Sequence changes in a 64-residue minibinder against a VOC domain-containing protein

The target is a VOC domain-containing protein, and the sequence used may be one domain of it.
Target sequence: MERFIGQISILVKDYDQALDFYIKVLGFELVEDTILSPDKRWVVIRPSHTKGQGCHLLLAKASNPTQEMFVGNQTGGRVFLFLYTNDFNRDYDLLIKNGVEIVRAPSDQSHGKVLVFRDLYGNLWDLIEPK
Starting binder sequence: GIKLPDLERKLRPLDGKKYRMDFYDKDKKDEDGNLIELDYVEVEADDVIEARKKADAEIEERLQ

Predicted structure:
């Protein structure tokens, strides 16, 4: 049996605002942006252009008060996602250049280089270059 | 006639600053229940927002 998680949802306030951050600020790529109807949209991004690898991210606009409460708070203040990179310094420099909040400064751990940054809504991300 | 809001419109990036938008009539489906593609447009743009505007404008022109 072969199984994998292909996609994780991220709650957002506005599709274009989120696209601007994840693509322009974090350097993610658009996979698809489909208008299904005037009030339904399917927006998928990924961290890199590497074909067939990694999990996609579905942007999901919060549409009721319950969902709105979880925007930026999907894991209750714990790290939400772990972004693995092949070049920590390149990605750290990108975060600094674009003014992204660094919550825990870069450090060398036994398992690799790590930092924690905060996205536009407040979700916490680990940036990790594994050894 | 068919107007822009009546279409399902799928925007995807291509190489460079190019984008492809496929568009579908929501009421036309094949034997498997999949929407049948009417046509597509390709545009050059600096970002997704511009690409969507350019593609929508071209589609509207074709529907007239």
């Amino acid at each position: 049996m072969e199984r994998f998680i292909g996609q994780i949802s991220i709650l957002v306030k506005d599709y274009d605002q989120a696209l601007d951050f994840y693509i322009k600020v974090l350097g993610f790529e658009l996979v698809e942006d489909t208008i299904l109807s005037p009030d339904k949209r399917w927006v998928v991004i990924r961290p890199s252009h590497t074909k067939g690898q990694g999990c996609h991210l579905l942007l999901a606009k919060a549409s009721n008060p319950t969902q709105e409460m979880f925007v930026g708070n999907q894991t209750g203040g714990r790290v939400f996602l772990f972004l693995y990179t092949n070049d920590f310094n390149r990605d750290y420099d990108l975060l600094i250049k674009n003014g992204v909040e660094i919550v825990r400064a870069p450090s060398d751990q036994s398992h690799g280089k790590v930092l924690v940054f905060r996205d536009l809504y407040g979700n916490l991300w680990d940036l990790i270059e594994p050894k | 006639g068919i107007k822009l809001p009546d279409l399902e419109r799928k925007l995807r990036p291509l190489d460079g600053k190019k984008y492809r938008m496929d568009f579908y009539d929501k009421d036309k489906k094949d034997e498997d229940g999949n929407l049948i593609e009417l046509d597509y447009v390709e545009v050059e743009a600096d970002d997704v927002i511009e690409a969507r505007k350019k593609a929508d404008a071209e589609i509207e022109e074709r529907l007239q």
All structures and outcomes below were computed, not measured, and no experiment has yet tested whether any of these designs binds.

The first round made the substitution R9M in the starting design. The R9M variant was predicted to be neither a better nor a worse binder than that design, which stayed the current lead. Binder residue 9 lies in the first strand, where its backbone hydrogen-bonds with target I35 and its side chain rests against the same residue. Methionine kept both contacts, and binder V48 also came to touch target L19. The charge of R9 therefore seems to matter little here, probably because a long side chain with a greasy stretch is enough to cover I35.

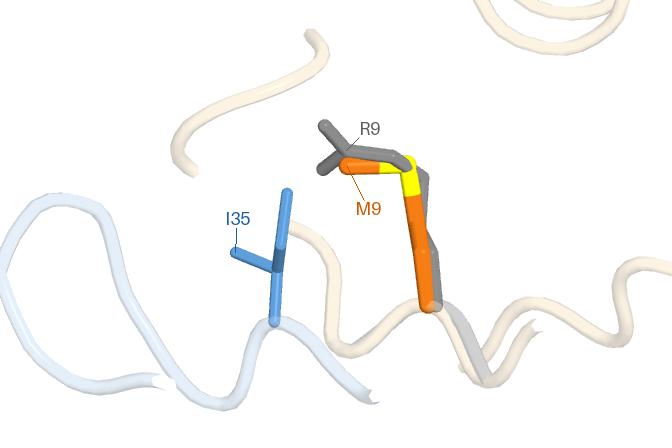
Close-up of R9M, with the old side chain in gray, the new one in orange and target residue I35 in blue. Each close-up shows one of several predicted models, with close polar atoms joined by dashes; some don't hold up in repeat predictions, and the text doesn't count them.

The next round tested E8Q, also in the first strand. For the binder carrying E8Q, association with the target was predicted to be favored over the current lead, so Q8 was carried forward. Both the glutamate and the glutamine lay against target T34 and L36, so the contacts themselves did not change. A likely reason is the loss of a negative charge that had no positive partner on the target and sat beside a greasy leucine.

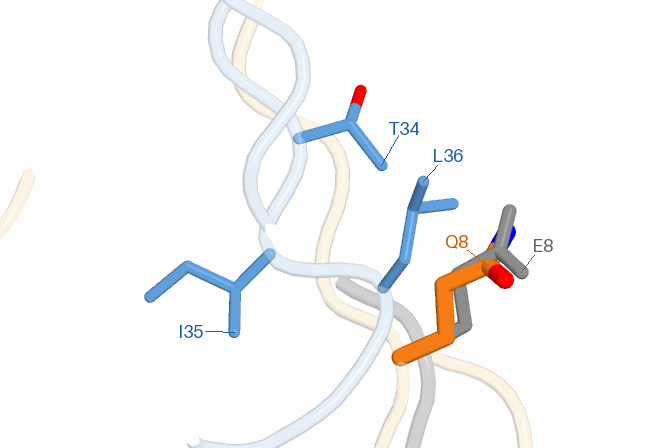
Close-up of E8Q beside target residues T34, I35 and L36.

L11D followed, in the middle of the same strand. With L11D, the complex was predicted to be far less stable, and the substitution was dropped. In the current lead, the backbone of L11 hydrogen-bonds with target D33 and its side chain packs against that residue. The aspartate variant gave no reliably placed complex, so its contacts cannot be read. Putting a negative charge next to the target's own aspartate probably contributed.

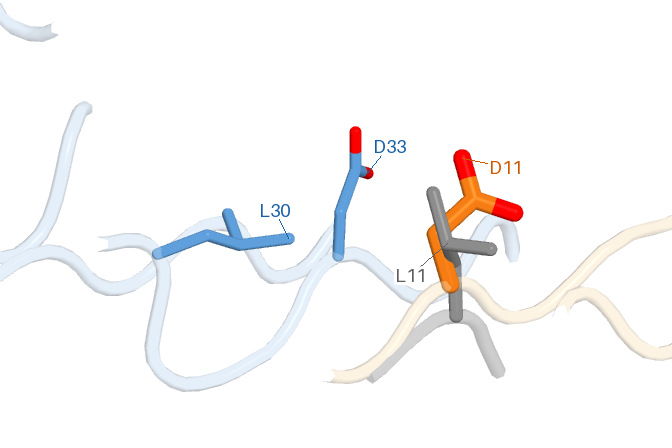
Close-up of L11D near target residues L30 and D33.

R12A came next, one position further along the strand. The R12A variant was predicted to be neither better nor worse than the current lead, which was kept. R12 made only marginal contact with target V31, and the much smaller alanine did the same. At this stage the arginine side chain appears to have contributed little, so there was little to lose by trimming it.

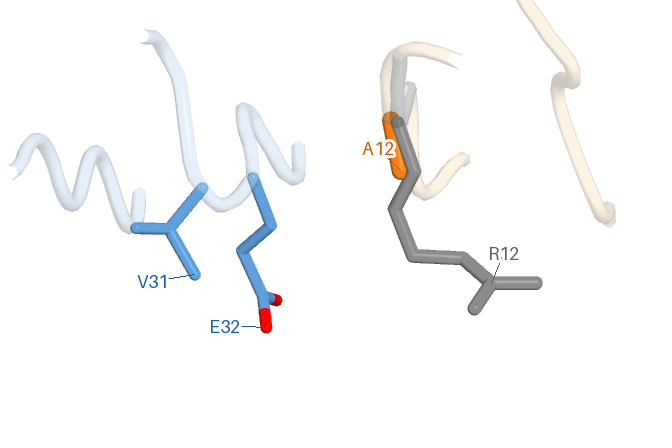
Close-up of R12A near target residues V31 and E32.

Position 9 was then revisited with R9Q. For the binder carrying R9Q, association with the target was predicted to be disfavored relative to the current lead, and R9 was retained. The backbone hydrogen bond with target I35 survived, but the side chain no longer packed against that isoleucine. Glutamine is shorter than arginine and more polar than methionine, which may be why it covers I35 less well than either.

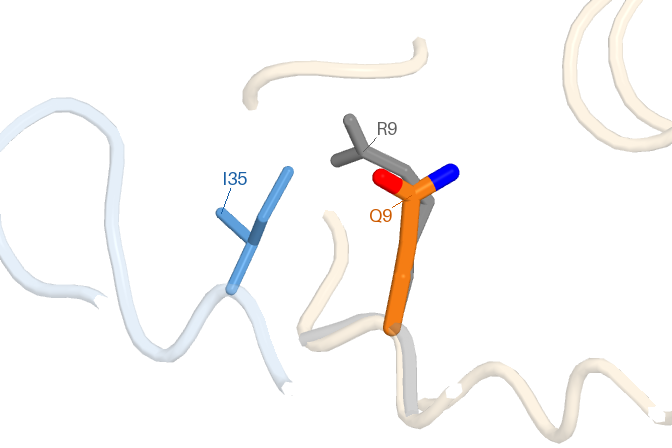
Close-up of R9Q at target residue I35.

The following round changed the newly installed glutamine, as Q8V. With Q8V, the complex was predicted to be more stable, and V8 entered the current lead. Q8 had touched target T34 and L36; valine kept only the contact with L36. The small hydrophobic side chain probably suits that leucine better than a polar amide does, and this appears to outweigh the lost contact with T34.

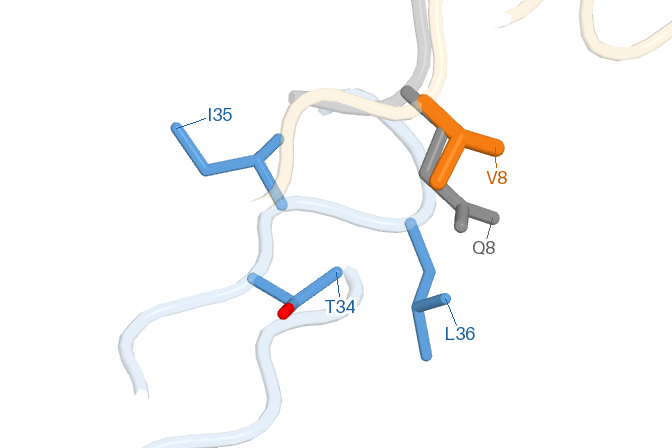
Close-up of Q8V beside target residues T34, I35 and L36.

R12I was the second substitution tried at position 12. The R12I variant was predicted to be neither a better nor a worse binder than the current lead, which was unchanged. Isoleucine, like the arginine before it, only grazed target V31. With alanine and isoleucine both giving level results, the side chain here seems to have faced too little of the target for its character to count.

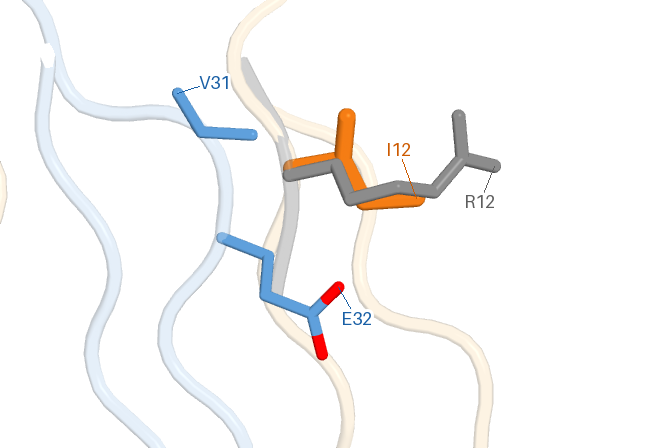
Close-up of R12I near target residues V31 and E32.

D47S moved to the loop just before the first helix. For the binder carrying D47S, association with the target was predicted to be favored over the current lead, and S47 was carried forward. D47 had formed a salt bridge with target K24, whereas the serine made only slight contact with that lysine. Losing an attraction between opposite charges would ordinarily be expected to hurt, so the contacts do not explain this gain.

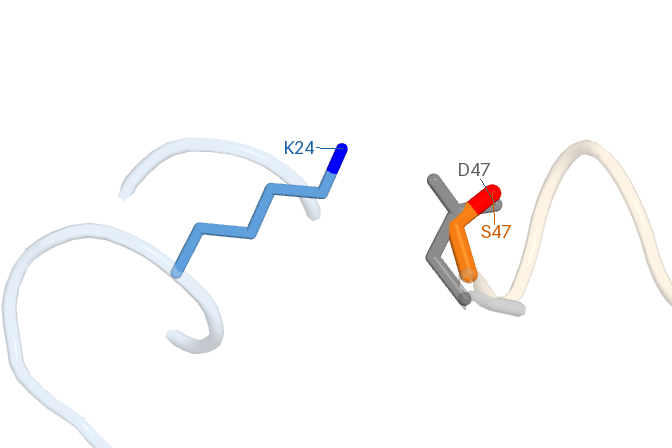
Close-up of D47S at target residue K24.

The next round combined two substitutions, L7Q at the start of the first strand and I49R in the first helix. With L7Q and I49R together, the complex was predicted to be far less stable, and neither was kept. L7 had only brushed target I35; Q7 brushed both I35 and L36. I49 had packed against target D16, while R49 formed a salt bridge with D20 instead. Elsewhere, V48 gained contact with L19 and R9 lost its packing on I35. The new charge pair evidently did not make up for what was lost, but this round cannot say which substitution did the damage.

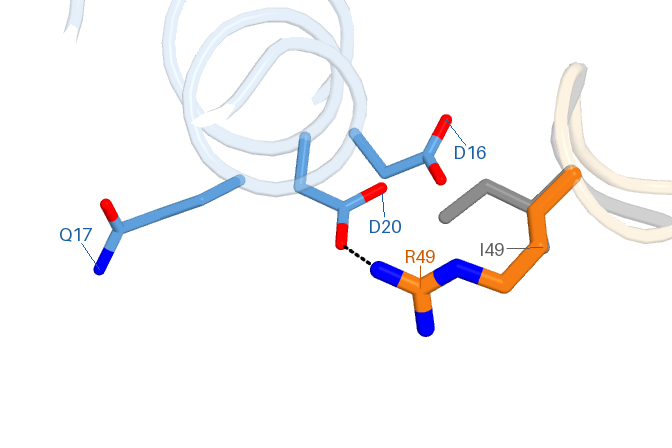
Close-up of I49R near target residues D16, Q17 and D20.

K10Y returned to the first strand. The K10Y variant was predicted to be a much worse binder than the current lead, and K10 stayed. Lysine and tyrosine both packed against target E32 and T34, so the listed contacts do not account for the size of the drop. One plausible factor is charge: tyrosine removes a positive group from beside the acidic E32.

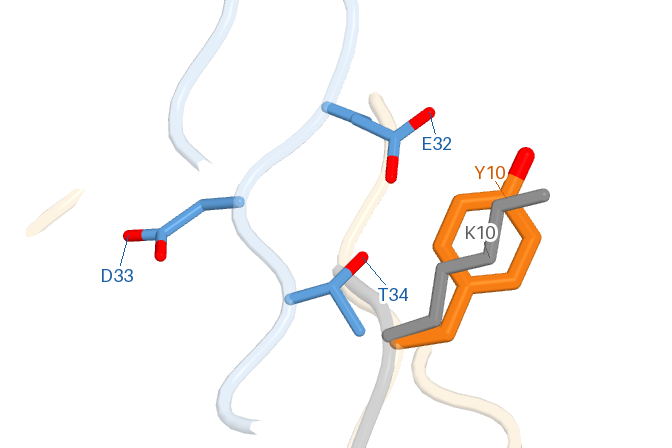
Close-up of K10Y beside target residues E32, D33 and T34.

L7K tested position 7 on its own. For the binder carrying L7K, association with the target was predicted to be disfavored relative to the current lead, so L7 was retained. Leucine and lysine alike made only fleeting contact with target I35, and the interface offers no clear reason for the loss. A greasy residue may matter here for the binder's own fold, though the contacts cannot show that.

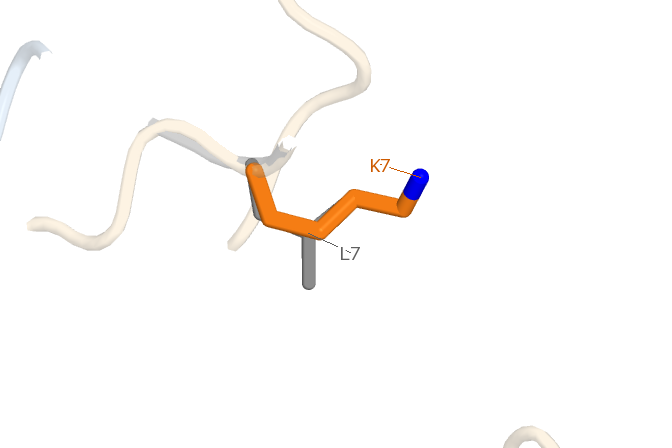
Close-up of L7K, where no target residue is close enough to be drawn.

Another paired round made L14I, in the first strand, and M21A, in the second. With L14I and M21A together, the complex was predicted to be more stable, and both were carried forward. Neither position had a steady contact with the target before or after. The visible change was at R12, which now packed against target E32 and formed a salt bridge with it. That attraction between opposite charges may account for the gain, but the two substitutions were never separated, so neither can be credited alone.

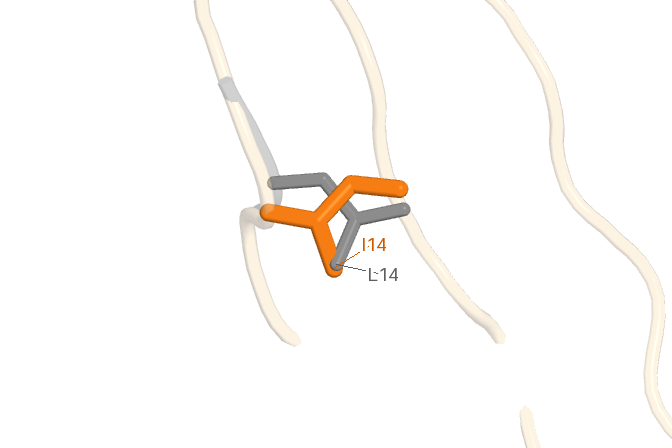
Close-up of L14I, where no target residue is close enough to be drawn.

I49L then made a conservative change in the first helix. The I49L variant was predicted to be a worse binder than the current lead, and I49 was kept. Isoleucine packed against target D16, while leucine scarcely reached it. The two side chains are equally greasy and have the same number of atoms, so the difference probably lies in their shape.

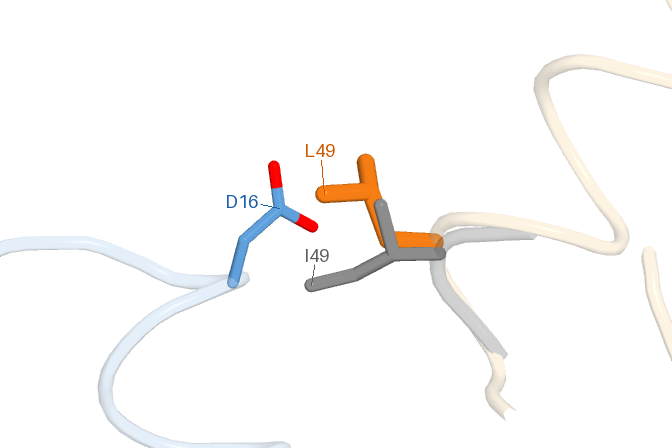
Close-up of I49L at target residue D16.

L11V was an equally mild change in the first strand. For the binder carrying L11V, association with the target was predicted to be strongly disfavored relative to the current lead, and L11 stayed. Leucine's backbone hydrogen bond and packing at target D33 could not be compared with valine's, because the variant's placement was unreliable. Valine is hydrophobic too, so greasiness alone does not seem to be enough; its smaller size may be the problem.

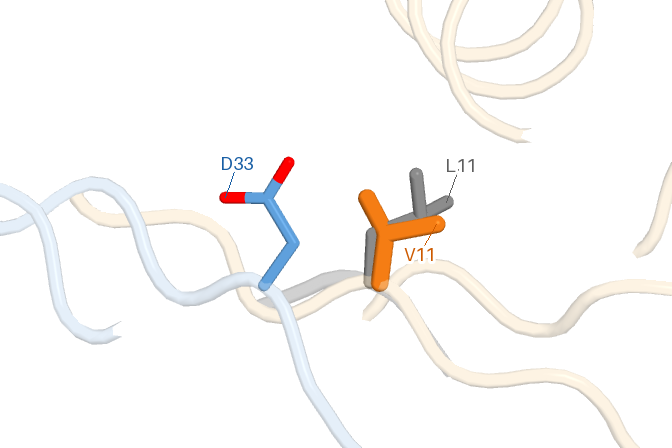
Close-up of L11V at target residue D33.

P13L came next, near the end of the same strand. With P13L, the complex was predicted to be far less stable, and the proline was retained. P13 had packed against target L30. The leucine lost that contact and only skimmed I23, while R12 gave up its salt bridge with E32. The bulkier, more flexible side chain may have disturbed the fit around it.

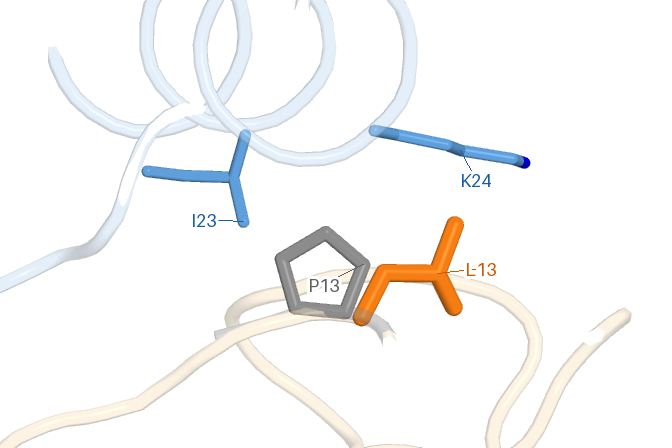
Close-up of P13L near target residues I23 and K24, with the old binder laid onto the new pose.

R52F replaced an arginine in the first helix. The R52F variant was predicted to be a much worse binder than the current lead, which kept R52. The arginine side chain formed a salt bridge with target D33, hydrogen-bonded to that residue's backbone and packed against I35, despite lying near the like-charged R41. Phenylalanine still packed against D33 and I35 but, being uncharged, could not replace the salt bridge. The one between R12 and E32 was lost as well.

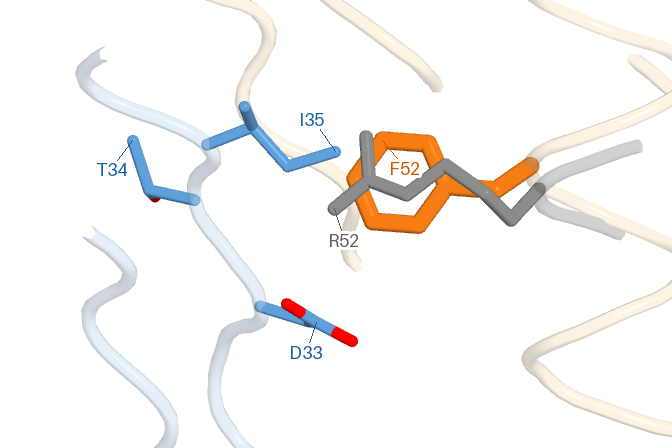
Close-up of R52F beside target residues D33, T34 and I35.

L11Q was the third substitution tried at position 11. For the binder carrying L11Q, association with the target was predicted to be strongly disfavored relative to the current lead, so L11 remained. The backbone hydrogen bond with target D33 persisted, but the side-chain packing there was gone, even though V48 gained contact with I23. The backbone bond alone is apparently not sufficient, and a polar side chain seems a poor substitute for leucine.

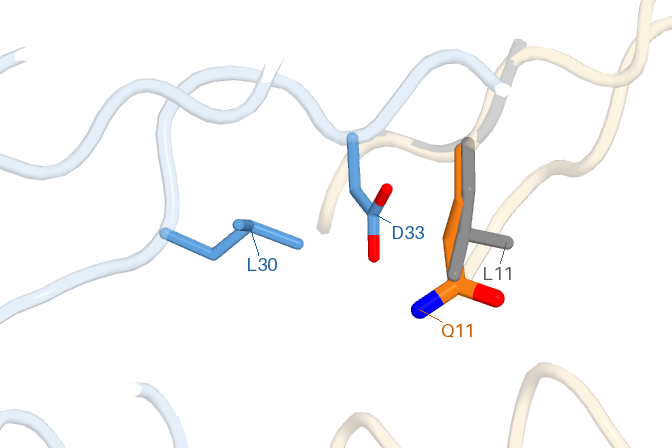
Close-up of L11Q near target residues L30 and D33.

L11K put a positive charge at the same position. With L11K, the complex was predicted to be far less stable, and L11 was again retained. The variant had no dependable placement against the target, so the fate of the contacts at D33 is unknown. Opposite charges might have been expected to attract here, yet lysine fared as badly as aspartate, which suggests that charge of either sign is unwelcome.

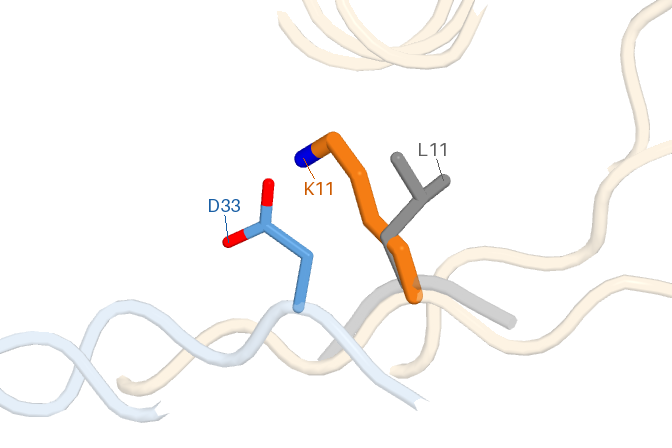
Close-up of L11K at target residue D33, with the variant laid onto the earlier design's pose.

I49Y tested a large aromatic residue in the first helix. The I49Y variant was predicted to be a much worse binder than the current lead, which was left unchanged. Isoleucine's packing against target D16 had no readable counterpart, since the tyrosine variant was not placed reliably. Its bulk may simply be too great for the space that isoleucine fills.

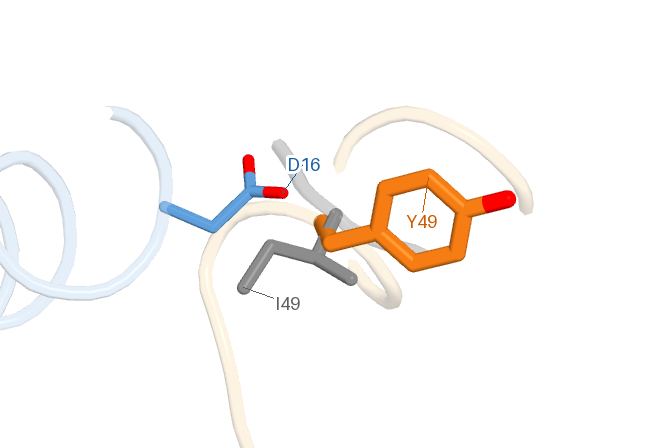
Close-up of I49Y at target residue D16.

The best design overall was therefore the one carrying E8V (reached through glutamine), D47S, L14I and M21A, and it was predicted to be a far better binder than the starting design.
Final binder sequence: GIKLPDLVRKLRPIDGKKYRADFYDKDKKDEDGNLIELDYVEVEADSVIEARKKADAEIEERLQ

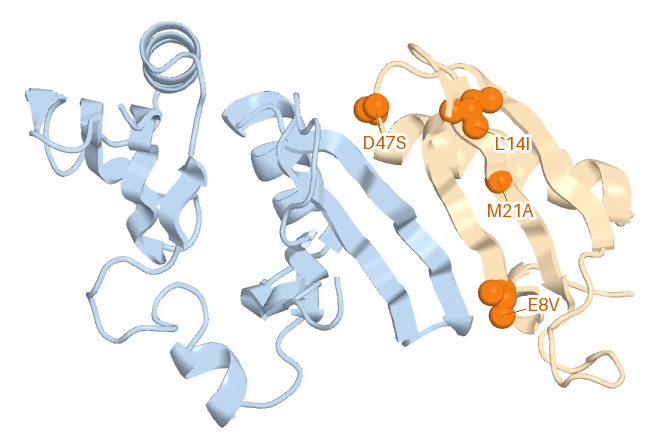
The whole final complex, with the target in pale blue, the binder in pale orange and the side chains that differ from the start shown as orange spheres.

Taken together, the predictions favor a binder whose first strand runs along target residues L30 to L36, with helix residues supporting it. Position 11 is the most demanding: it wants leucine, and smaller, polar or charged replacements all fared far worse. Position 8 favors a small hydrophobic residue against L36 and is better without a negative charge. Position 9 needs a long side chain that can cover I35, whether arginine or methionine, but not glutamine. Lysine at 10 and proline at 13 are best kept, though each was tested against only one alternative. Position 12 tolerated alanine and isoleucine before its arginine engaged E32; neither was retested afterwards. In the helix, position 49 favors isoleucine over leucine or tyrosine, and arginine failed there only in combination with L7Q. Position 52 favors arginine, which can pair with D33. Leucine at 7 is preferable to lysine, and serine at 47 to aspartate, for reasons the contacts leave open. The benefit of L14I and M21A belongs to the pair.